The target is a transcriptional regulator of the Rrf2 family from an unclassified Candidatus Riflebacteria organism; the sequence here may be only one domain of the protein.

Target sequence: MLSQTSVHVIRALTWLASQPADQFVGAAAIAAATGAPQNYLSKLLLQCCQAGLLESQRGAGGGVKLAMAADKITLLQIVEPVEHLSQRRSCFVGQLCCGPQPCSYHNSWTKLHSDFVEFLQSITLAALVKESEWQKASGKQAKKGGKKK

The binder is a 65-residue minibinder with two helices.

Starting binder sequence: MKKSKTELVEELIRLFLQMLDEWDEMQERFRKNPDPEEVEEAIMEMMIRFMVAFHAFKREMKEDQ

Here is the predicted structure of the unmutated complex.
């Protein structure tokens, strides 16, 4: 139901992008900074490496770093390796409920899914870093004018 | 209005994935007992619910500062 995977990968990459761009960072440091379980995070980071978002370095002092500039990485690219949104789109309505012809809702679903995917493509990792300001994250969550329900 | 772009995006992704998971569960039920009217109502309800949330989130993200 609730996907912790996307949250962990977004937070991990956002934090990493707030670090010096040429610095390899170990999974333990990223896990500590984001609160993710380390073994789980390590698997997600490997998937990001396989997707071309991260470079890895073996050995002591190794870890991962961004493989490209943060303003070149879209939110879709961040979540696709772990959520496979493009693949899920093709099966949403398909053969399971429409029989041999696409139902009239297939086109509407495809358009809604495409609009959502395009929205994720419009957001860059750099934009997320600018908003998050991880160096100030501790003071951020409750600084509104008290507008509570 | 005061939520960060990251928080808004995380919520929207959660809603989208929840809709897909709910649809996967409903597809299993519909495979066992296919009723075109029930399928139509379910698809419509799910799409409208997400569309309303999606447009609200896009509007909030446009209100920067």
């Amino acid at each position: 139901m609730l996907s912790q995977t996307s949250v962990h990968v977004i937070r991990a990459l956002t934090w990493l992008a707030s670090q010096p761009a040429d610095q390899f960072v170990g999974a333990a440091a990223i896990a500590a900074a984001t609160g993710a379980p380390q073994n789980y995070l390590s698997k997600l980071l490997l998937q990001c490496c396989q997707a071309g978002l991260l470079e890895s370095q073996r050995g002591a002092g190794g870890g991962v770093k961004l493989a490209m500039a943060a303003d070149k990485i879209t939110l879709l690219q961040i979540v696709e390796p772990v959520e496979h949104l493009s693949q899920r789109r093709s099966c949403f309505v398909g053969q399971l409920c429409c029989g041999p012809q696409p139902c009239s809702y297939h086109n509407s679903w495809t358009k809604l899914h495409s609009d959502f995917v395009e929205f994720l493509q419009s957001i860059t990792l750099a934009a997320l870093v600018k908003e998050s300001e991880w160096q100030k994250a501790s003071g951020k969550q409750a600084k509104k004018g008290g507008k509570k329900k | 209005m005061k939520k960060s772009k990251t928080e808004l995006v995380e919520e929207l992704i959660r809603l989208f994935l929840q809709m897909l998971d709910e649809w996967d569960e409903m597809q299993e039920r519909f495979r066992k007992n296919p009723d075109p009217e029930e399928v139509e109502e379910a698809i419509m309800e799910m799409m409208i619910r997400f569309m309303v949330a999606f447009h609200a989130f896009k509007r909030e993200m446009k209100e920067d500062q």

The site on the target is mostly helical. One stretch presents Tyr105, Trp109, Leu112, Phe116 and Phe119, and nearby lie the charged Arg11, Glu83 and Glu131 and a loop containing Arg88 and Phe92.

All structures and binding changes here are computed by a model that scores predicted interfaces, and none is measured. Each mutant is compared with the parent, the best design up to that point.

## Mutant 1: Gln27Asn

Gln27Asn, in the binder's first helix, ranks about the same as the parent. Glutamine rests against the target's Leu96, while asparagine, one carbon shorter, only grazes Phe92 and Val93. The Leu96 contact seems to matter little here, and the parent stays.

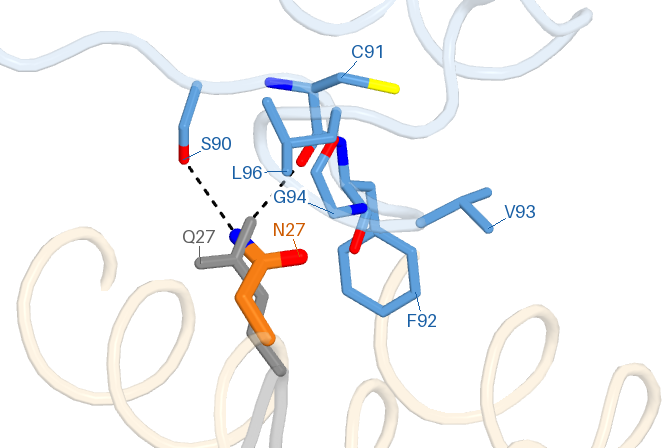
Gln27Asn near the target's Phe92, Val93 and Leu96, with the old side chain in gray, the new one in orange and target residues in blue. Dashes in these pictures mark polar contacts in a single prediction; only those that persist from model to model count as bonds in the text.

## Mutant 2: Met19Arg and Phe54Tyr

With Met19Arg and Phe54Tyr, the design is less likely to bind, by the model, and both are dropped. In the parent, Met19 lies against the target's Trp109, and Phe54, on the second helix, against Asp115, Phe116 and Phe119. The mutant cannot be placed reliably. A charge or a hydroxyl could be costly on this largely nonpolar surface, but we cannot separate the two.

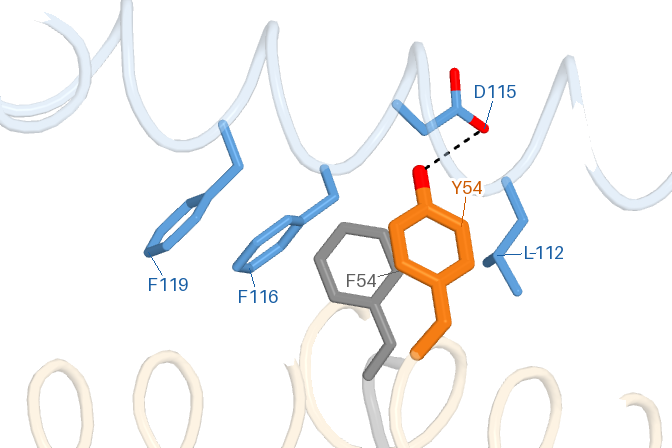
Phe54Tyr beside the target's Leu112, Asp115, Phe116 and Phe119.

## Mutant 3: Arg31Asp

Arg31Asp is predicted to be harmless, though no improvement, so it is not kept. The arginine, on the first helix, only brushes the target's Leu96, and the aspartate has no lasting contact. Reversing a charge probably matters little so far toward the rim.

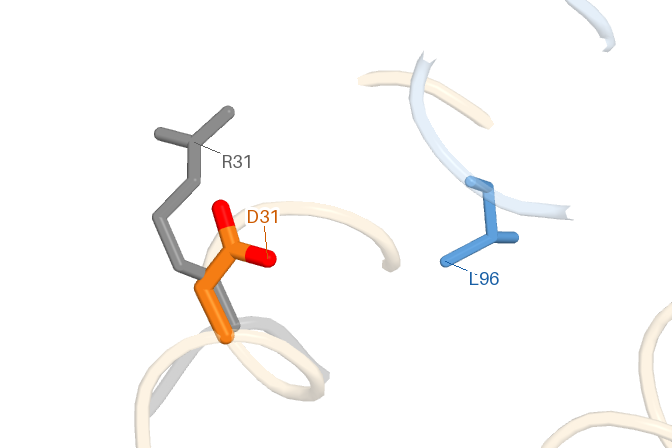
Arg31Asp and the target's Leu96.

## Mutant 4: Met47Leu and Lys58Trp

Met47Leu and Lys58Trp, both in the second helix, are together expected to reduce affinity. The parent's Met47 fits against the target's Ser108, Trp109 and Leu112, and Lys58 lies along Phe119. The model finds no convincing arrangement for the mutant. Branched leucine may fit less well than flexible methionine, or tryptophan may be too bulky. Neither is retained.

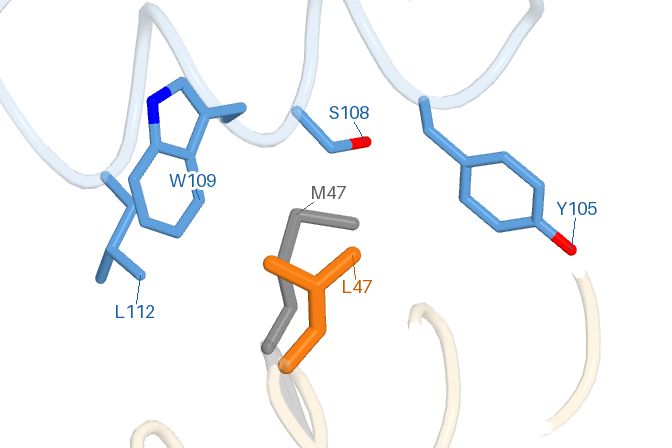
Met47Leu among the target's Tyr105, Ser108, Trp109 and Leu112.

## Mutant 5: Phe30Tyr

Phe30Tyr comes out ahead in the prediction. The phenylalanine, late in the first helix, has no consistent partner, whereas tyrosine packs against the target's Leu96. The binder's Asp24 also gains a salt bridge to the target's Arg88. A hydroxyl may suit this edge, where it could stay in water while the ring meets the loop. This mutant becomes the parent.

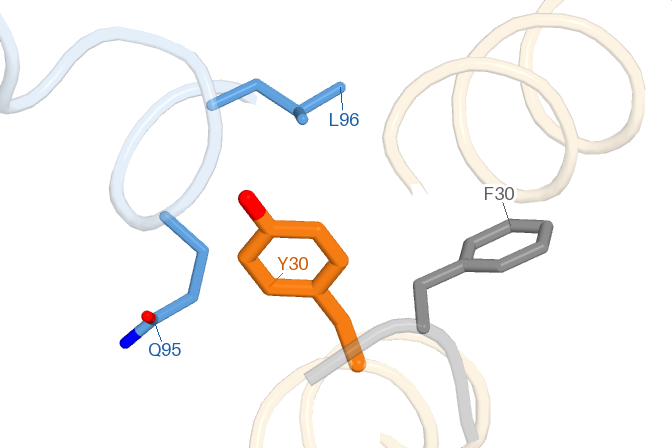
Phe30Tyr next to the target's Gln95 and Leu96.

## Mutant 6: Glu10Asp and Leu17Tyr

The pair Glu10Asp and Leu17Tyr ranks worse and is set aside. In the parent's first helix, Glu10 touches the target's Val7 and forms a salt bridge with Arg11, while Leu17 meets Ser3 and Glu83. The mutant's placement is uncertain. Aspartate keeps the charge but may fall short of Arg11, and tyrosine may crowd its neighbors; either could be responsible.

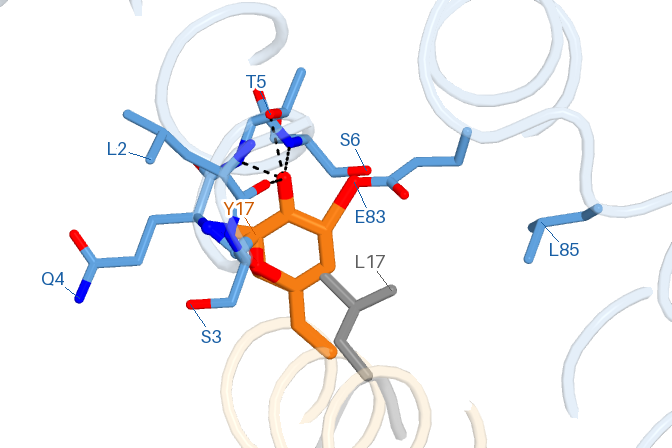
Leu17Tyr near the target's Ser3, Glu83 and Leu85.

## Mutant 7: Gln27Asn

Gln27Asn, now made alongside Tyr30, leaves the prediction essentially unchanged. In this parent, Gln27 hydrogen-bonds to the backbone of the target's Cys91, and asparagine loses steady contact altogether. An exposed hydrogen bond often adds little because water can replace it, which may be the case here. Gln27 stays.

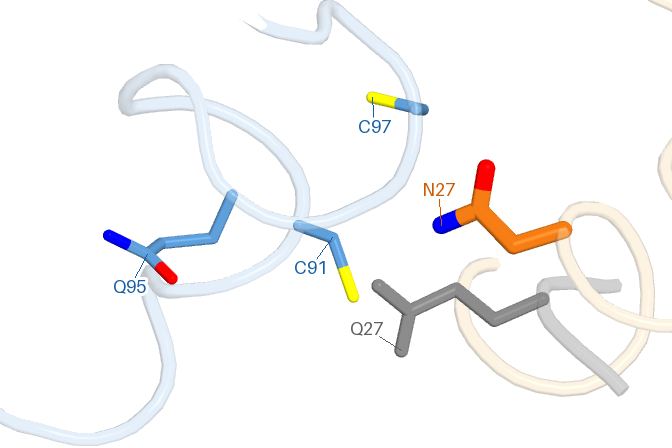
Gln27Asn by the target's Cys91, Gln95 and Cys97.

## Mutant 8: Leu12Ile and Asp64His

Leu12Ile with Asp64His is expected to enhance affinity greatly, and both carry forward. Ile12, in the first helix, sits against the target's Phe116 and Phe119, just as leucine does. Near the binder's C-terminus, Asp64 has no steady partner, and His64 only skims the target's Glu131. These contacts do not explain so large a gain. A closer fit to the rings or the removal of a negative charge near Glu131 might contribute, but neither mutation is tested alone.

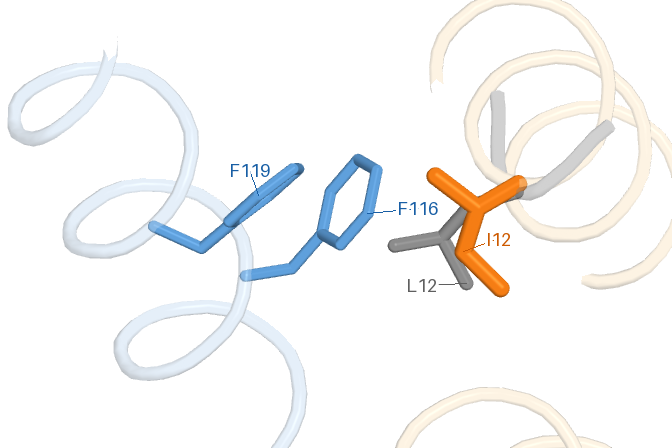
Leu12Ile against the target's Phe116 and Phe119.

## Mutant 9: Phe16Met and Glu40Phe

Phe16Met combined with Glu40Phe falls far behind in the prediction and is discarded. The parent's Phe16, midway along the first helix, nestles among the target's Leu85, His113 and Phe116. Glu40, on the second, hydrogen-bonds to Ser104 and leans on Tyr105. No dependable complex emerges for the mutant. Methionine lacks the flat ring and phenylalanine cannot make that hydrogen bond, so both losses may count.

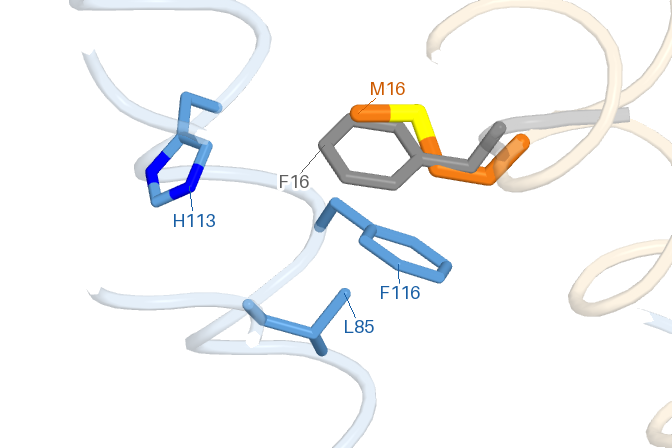
Phe16Met among the target's Leu85, His113 and Phe116.

## Mutant 10: Trp23Tyr

Trp23Tyr, in the first helix, makes the design more likely to bind, by the model. Tryptophan contacts the target's Leu96 and Trp109. Tyrosine lies among Phe92, Tyr105 and Trp109 and hydrogen-bonds to Tyr105 and the backbone of Ser90. The binder's Tyr30 and Glu40 now reach the target's Val93, and Met46 reaches Trp109. The smaller ring and its hydroxyl appear to let the target's loop settle against the binder. This is the new parent.

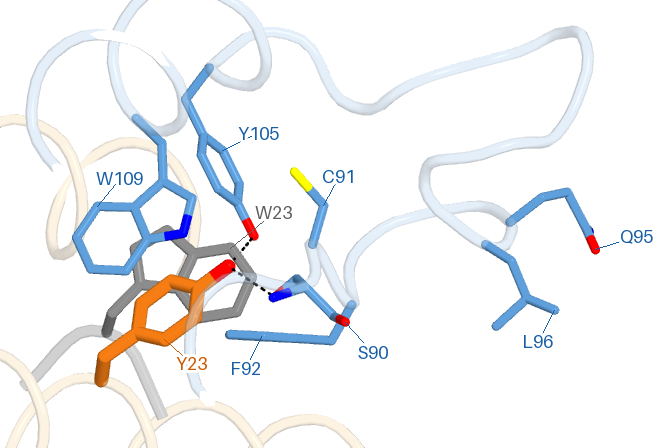
Trp23Tyr with the target's Ser90, Phe92, Leu96, Tyr105 and Trp109.

## Mutant 11: Thr6Pro

Thr6Pro is predicted to be neutral and is not adopted. Threonine lightly touches the target's Leu128 and Ser132, and proline packs against Leu128 and Glu131. Proline is often tolerated near the start of a helix, as here, where its missing backbone NH is less needed.

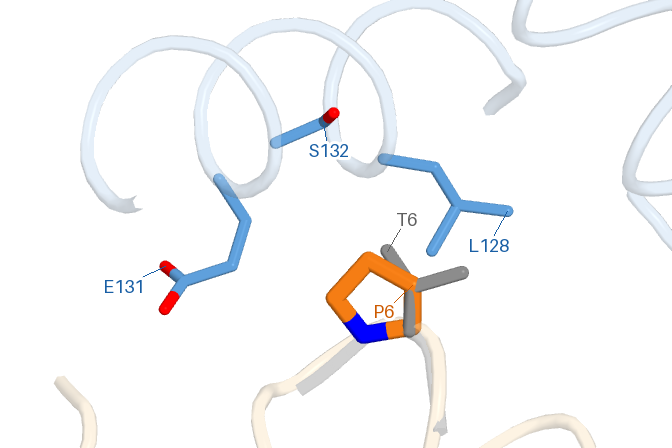
Thr6Pro near the target's Leu128, Glu131 and Ser132.

## Mutant 12: Val9Ile and Leu20Gln

Together, Val9Ile and Leu20Gln in the first helix are predicted to be harmful. Val9 grazes several nonpolar target residues, while isoleucine settles on Ile123. Leu20 covers the target's Arg88 and Trp109, but glutamine keeps only Arg88. The binder's Tyr23 also loses its hydrogen bond to Tyr105. Putting a polar amide beside Trp109 is a plausible cause, though Ile9 may share the blame. The parent stands.

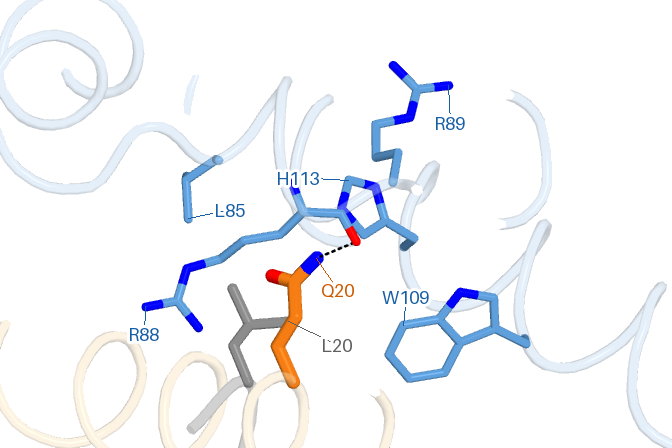
Leu20Gln near the target's Arg88 and Trp109.

## Mutant 13: Gln27Phe

Gln27Phe ranks worse, so glutamine remains. The ring keeps glutamine's contact with the target's Phe92 and adds Leu96. However, the binder's Tyr23 loses its hydrogen bond to Tyr105 while gaining one to the backbone of Phe92, and Tyr30 and Glu40 lose the target's Val93. Since the smaller asparagine was tolerated in earlier parents, the likely problem is bulk that displaces the loop.

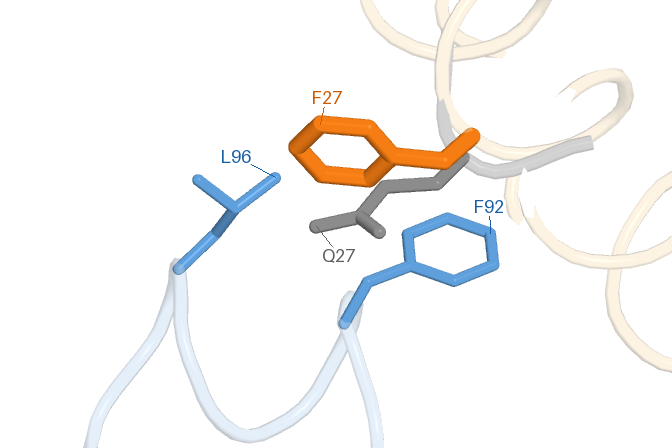
Gln27Phe beside the target's Phe92 and Leu96.

## Mutant 14: Phe16Ala

With Phe16Ala, the design is far less likely to bind, by the model, and the mutation is rejected. Phenylalanine presses on the target's His113 and Phe116; with only a methyl group in its place, the binder cannot be positioned with confidence. Alanine probably leaves a cavity in the nonpolar core. This mutant isolates position 16 and suggests that Phe16Met may have contributed to mutant 9's decline.

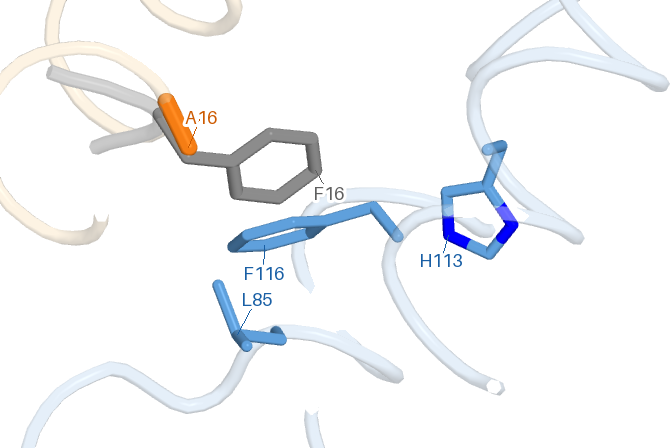
Phe16Ala facing the target's Leu85, His113 and Phe116.

## Mutant 15: Lys5Val and Leu17Ile

Lys5Val and Leu17Ile, both in the first helix, rank better as a pair and join the parent. Their target partners do not change: position 5 touches Glu131, and position 17 touches Glu83. The contacts therefore leave the gain unexplained. Short branched side chains may fit more snugly, but we cannot credit either one.

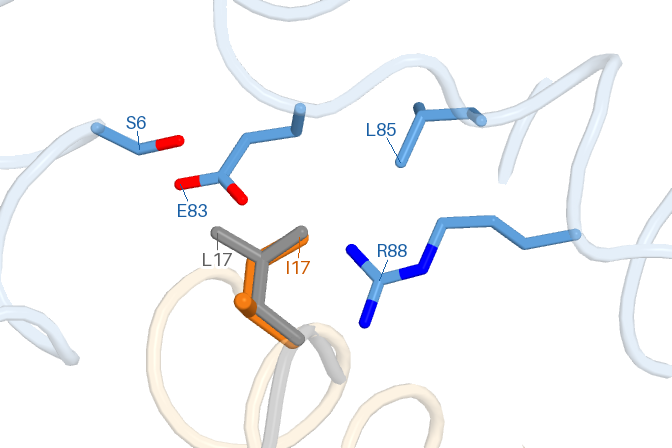
Leu17Ile near the target's Ser6, Glu83, Leu85 and Arg88.

## Mutant 16: Asp24Pro and Met26Lys

A large drop in affinity is predicted for Asp24Pro with Met26Lys, and neither is kept. The salt bridge from Asp24 to the target's Arg88 disappears, as does Met26's faint contact with Phe92. The binder's Tyr23 loses its hydrogen bond to Ser90, and Val39 and Glu40 lose their hold on the loop. Unlike position 6, position 24 lies deep within the first helix, where proline could distort the backbone, although the lysine may also contribute.

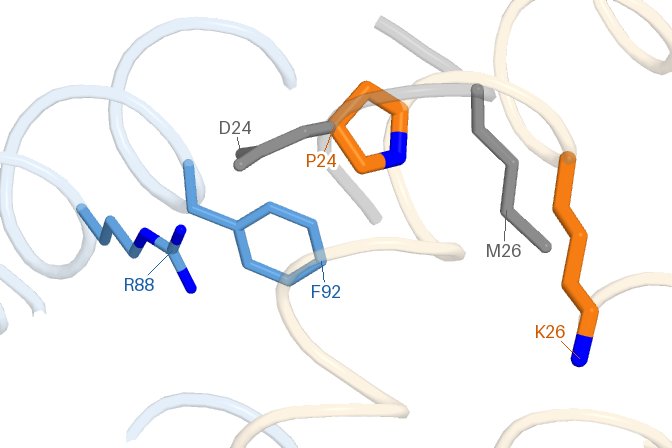
Asp24Pro and Met26Lys with the target's Arg88 and Phe92.

## Mutant 17: Ile13Val and Glu40Lys

The mutant carrying Ile13Val and Glu40Lys comes out behind in the prediction, leaving the parent in place. Ile13 contacts the target's Phe116 and Leu120, whereas the shorter valine meets Ile10 and Val79. Lys40 still touches the target's Tyr105 and adds Cys97, but gives up Val93 and the hydrogen bond to Ser104. The binder's Tyr23 also separates from Tyr105. Poorer core packing, a rearranged loop or both could explain the result.

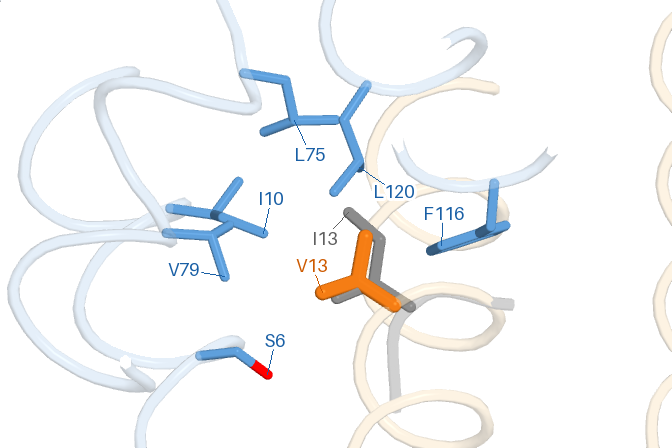
Ile13Val among the target's Ile10, Val79, Phe116 and Leu120.

## Mutant 18: Val39Leu

Val39Leu, early in the second helix, is expected to reduce affinity and is not retained. Valine supports the target's Phe92, while leucine only brushes Tyr105. The binder's Tyr23 loses both its packing and its hydrogen bond with Tyr105, and Tyr30 loses Phe92. Even one extra carbon seems enough to upset this cluster.

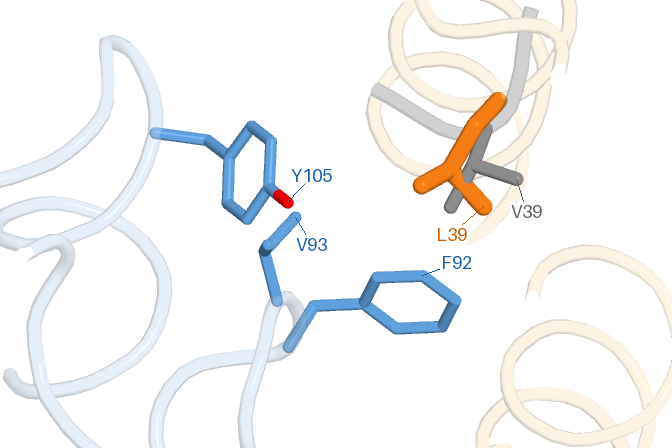
Val39Leu near the target's Phe92, Val93 and Tyr105.

## What the target wants

The best design is mutant 15, which carries Lys5Val, Leu12Ile, Leu17Ile, Trp23Tyr, Phe30Tyr and Asp64His. It ranks far better than the starting binder, and its interface is predicted with confidence.

Final binder sequence: MKKSVTELVEEIIRLFIQMLDEYDEMQERYRKNPDPEEVEEAIMEMMIRFMVAFHAFKREMKEHQ

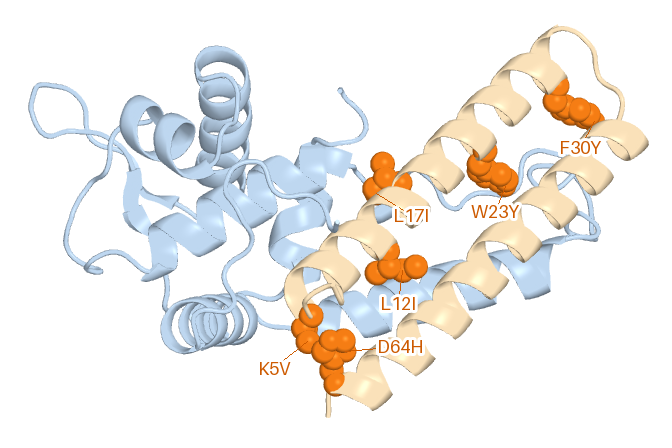
The whole final complex, with the target in pale blue, the binder in pale orange and side chains that differ from the start as orange spheres.

The predictions favor a nonpolar face over the target's Trp109, Leu112, Phe116 and Phe119. The best evidence is for a large side chain at binder position 16, where phenylalanine serves. Ile12, Ile13, Met19, Leu20, Met47, Phe50 and Phe54 complete this face, although those that were mutated changed only in pairs.

At the target's loop, the predictions favor tyrosine at binder positions 23 and 30, compact valine at 39, and a modest polar side chain at 27. Tyr23 combines aromatic packing with hydrogen bonds to the target's Ser90 and Tyr105, and every later mutant seen to lose the Tyr105 bond ranks worse. Around this core, the favored design keeps acidic residues: Glu10 for the target's Arg11, Asp21 and Asp24 for Arg88, and Glu40 for Ser104. Binder positions 6 and 31 tolerate the changes tried.

The predictions argue against hollowing out position 16 or adding bulk at 27 or 39. Less directly, they also argue against polar groups in the nonpolar face and proline in the middle of a helix.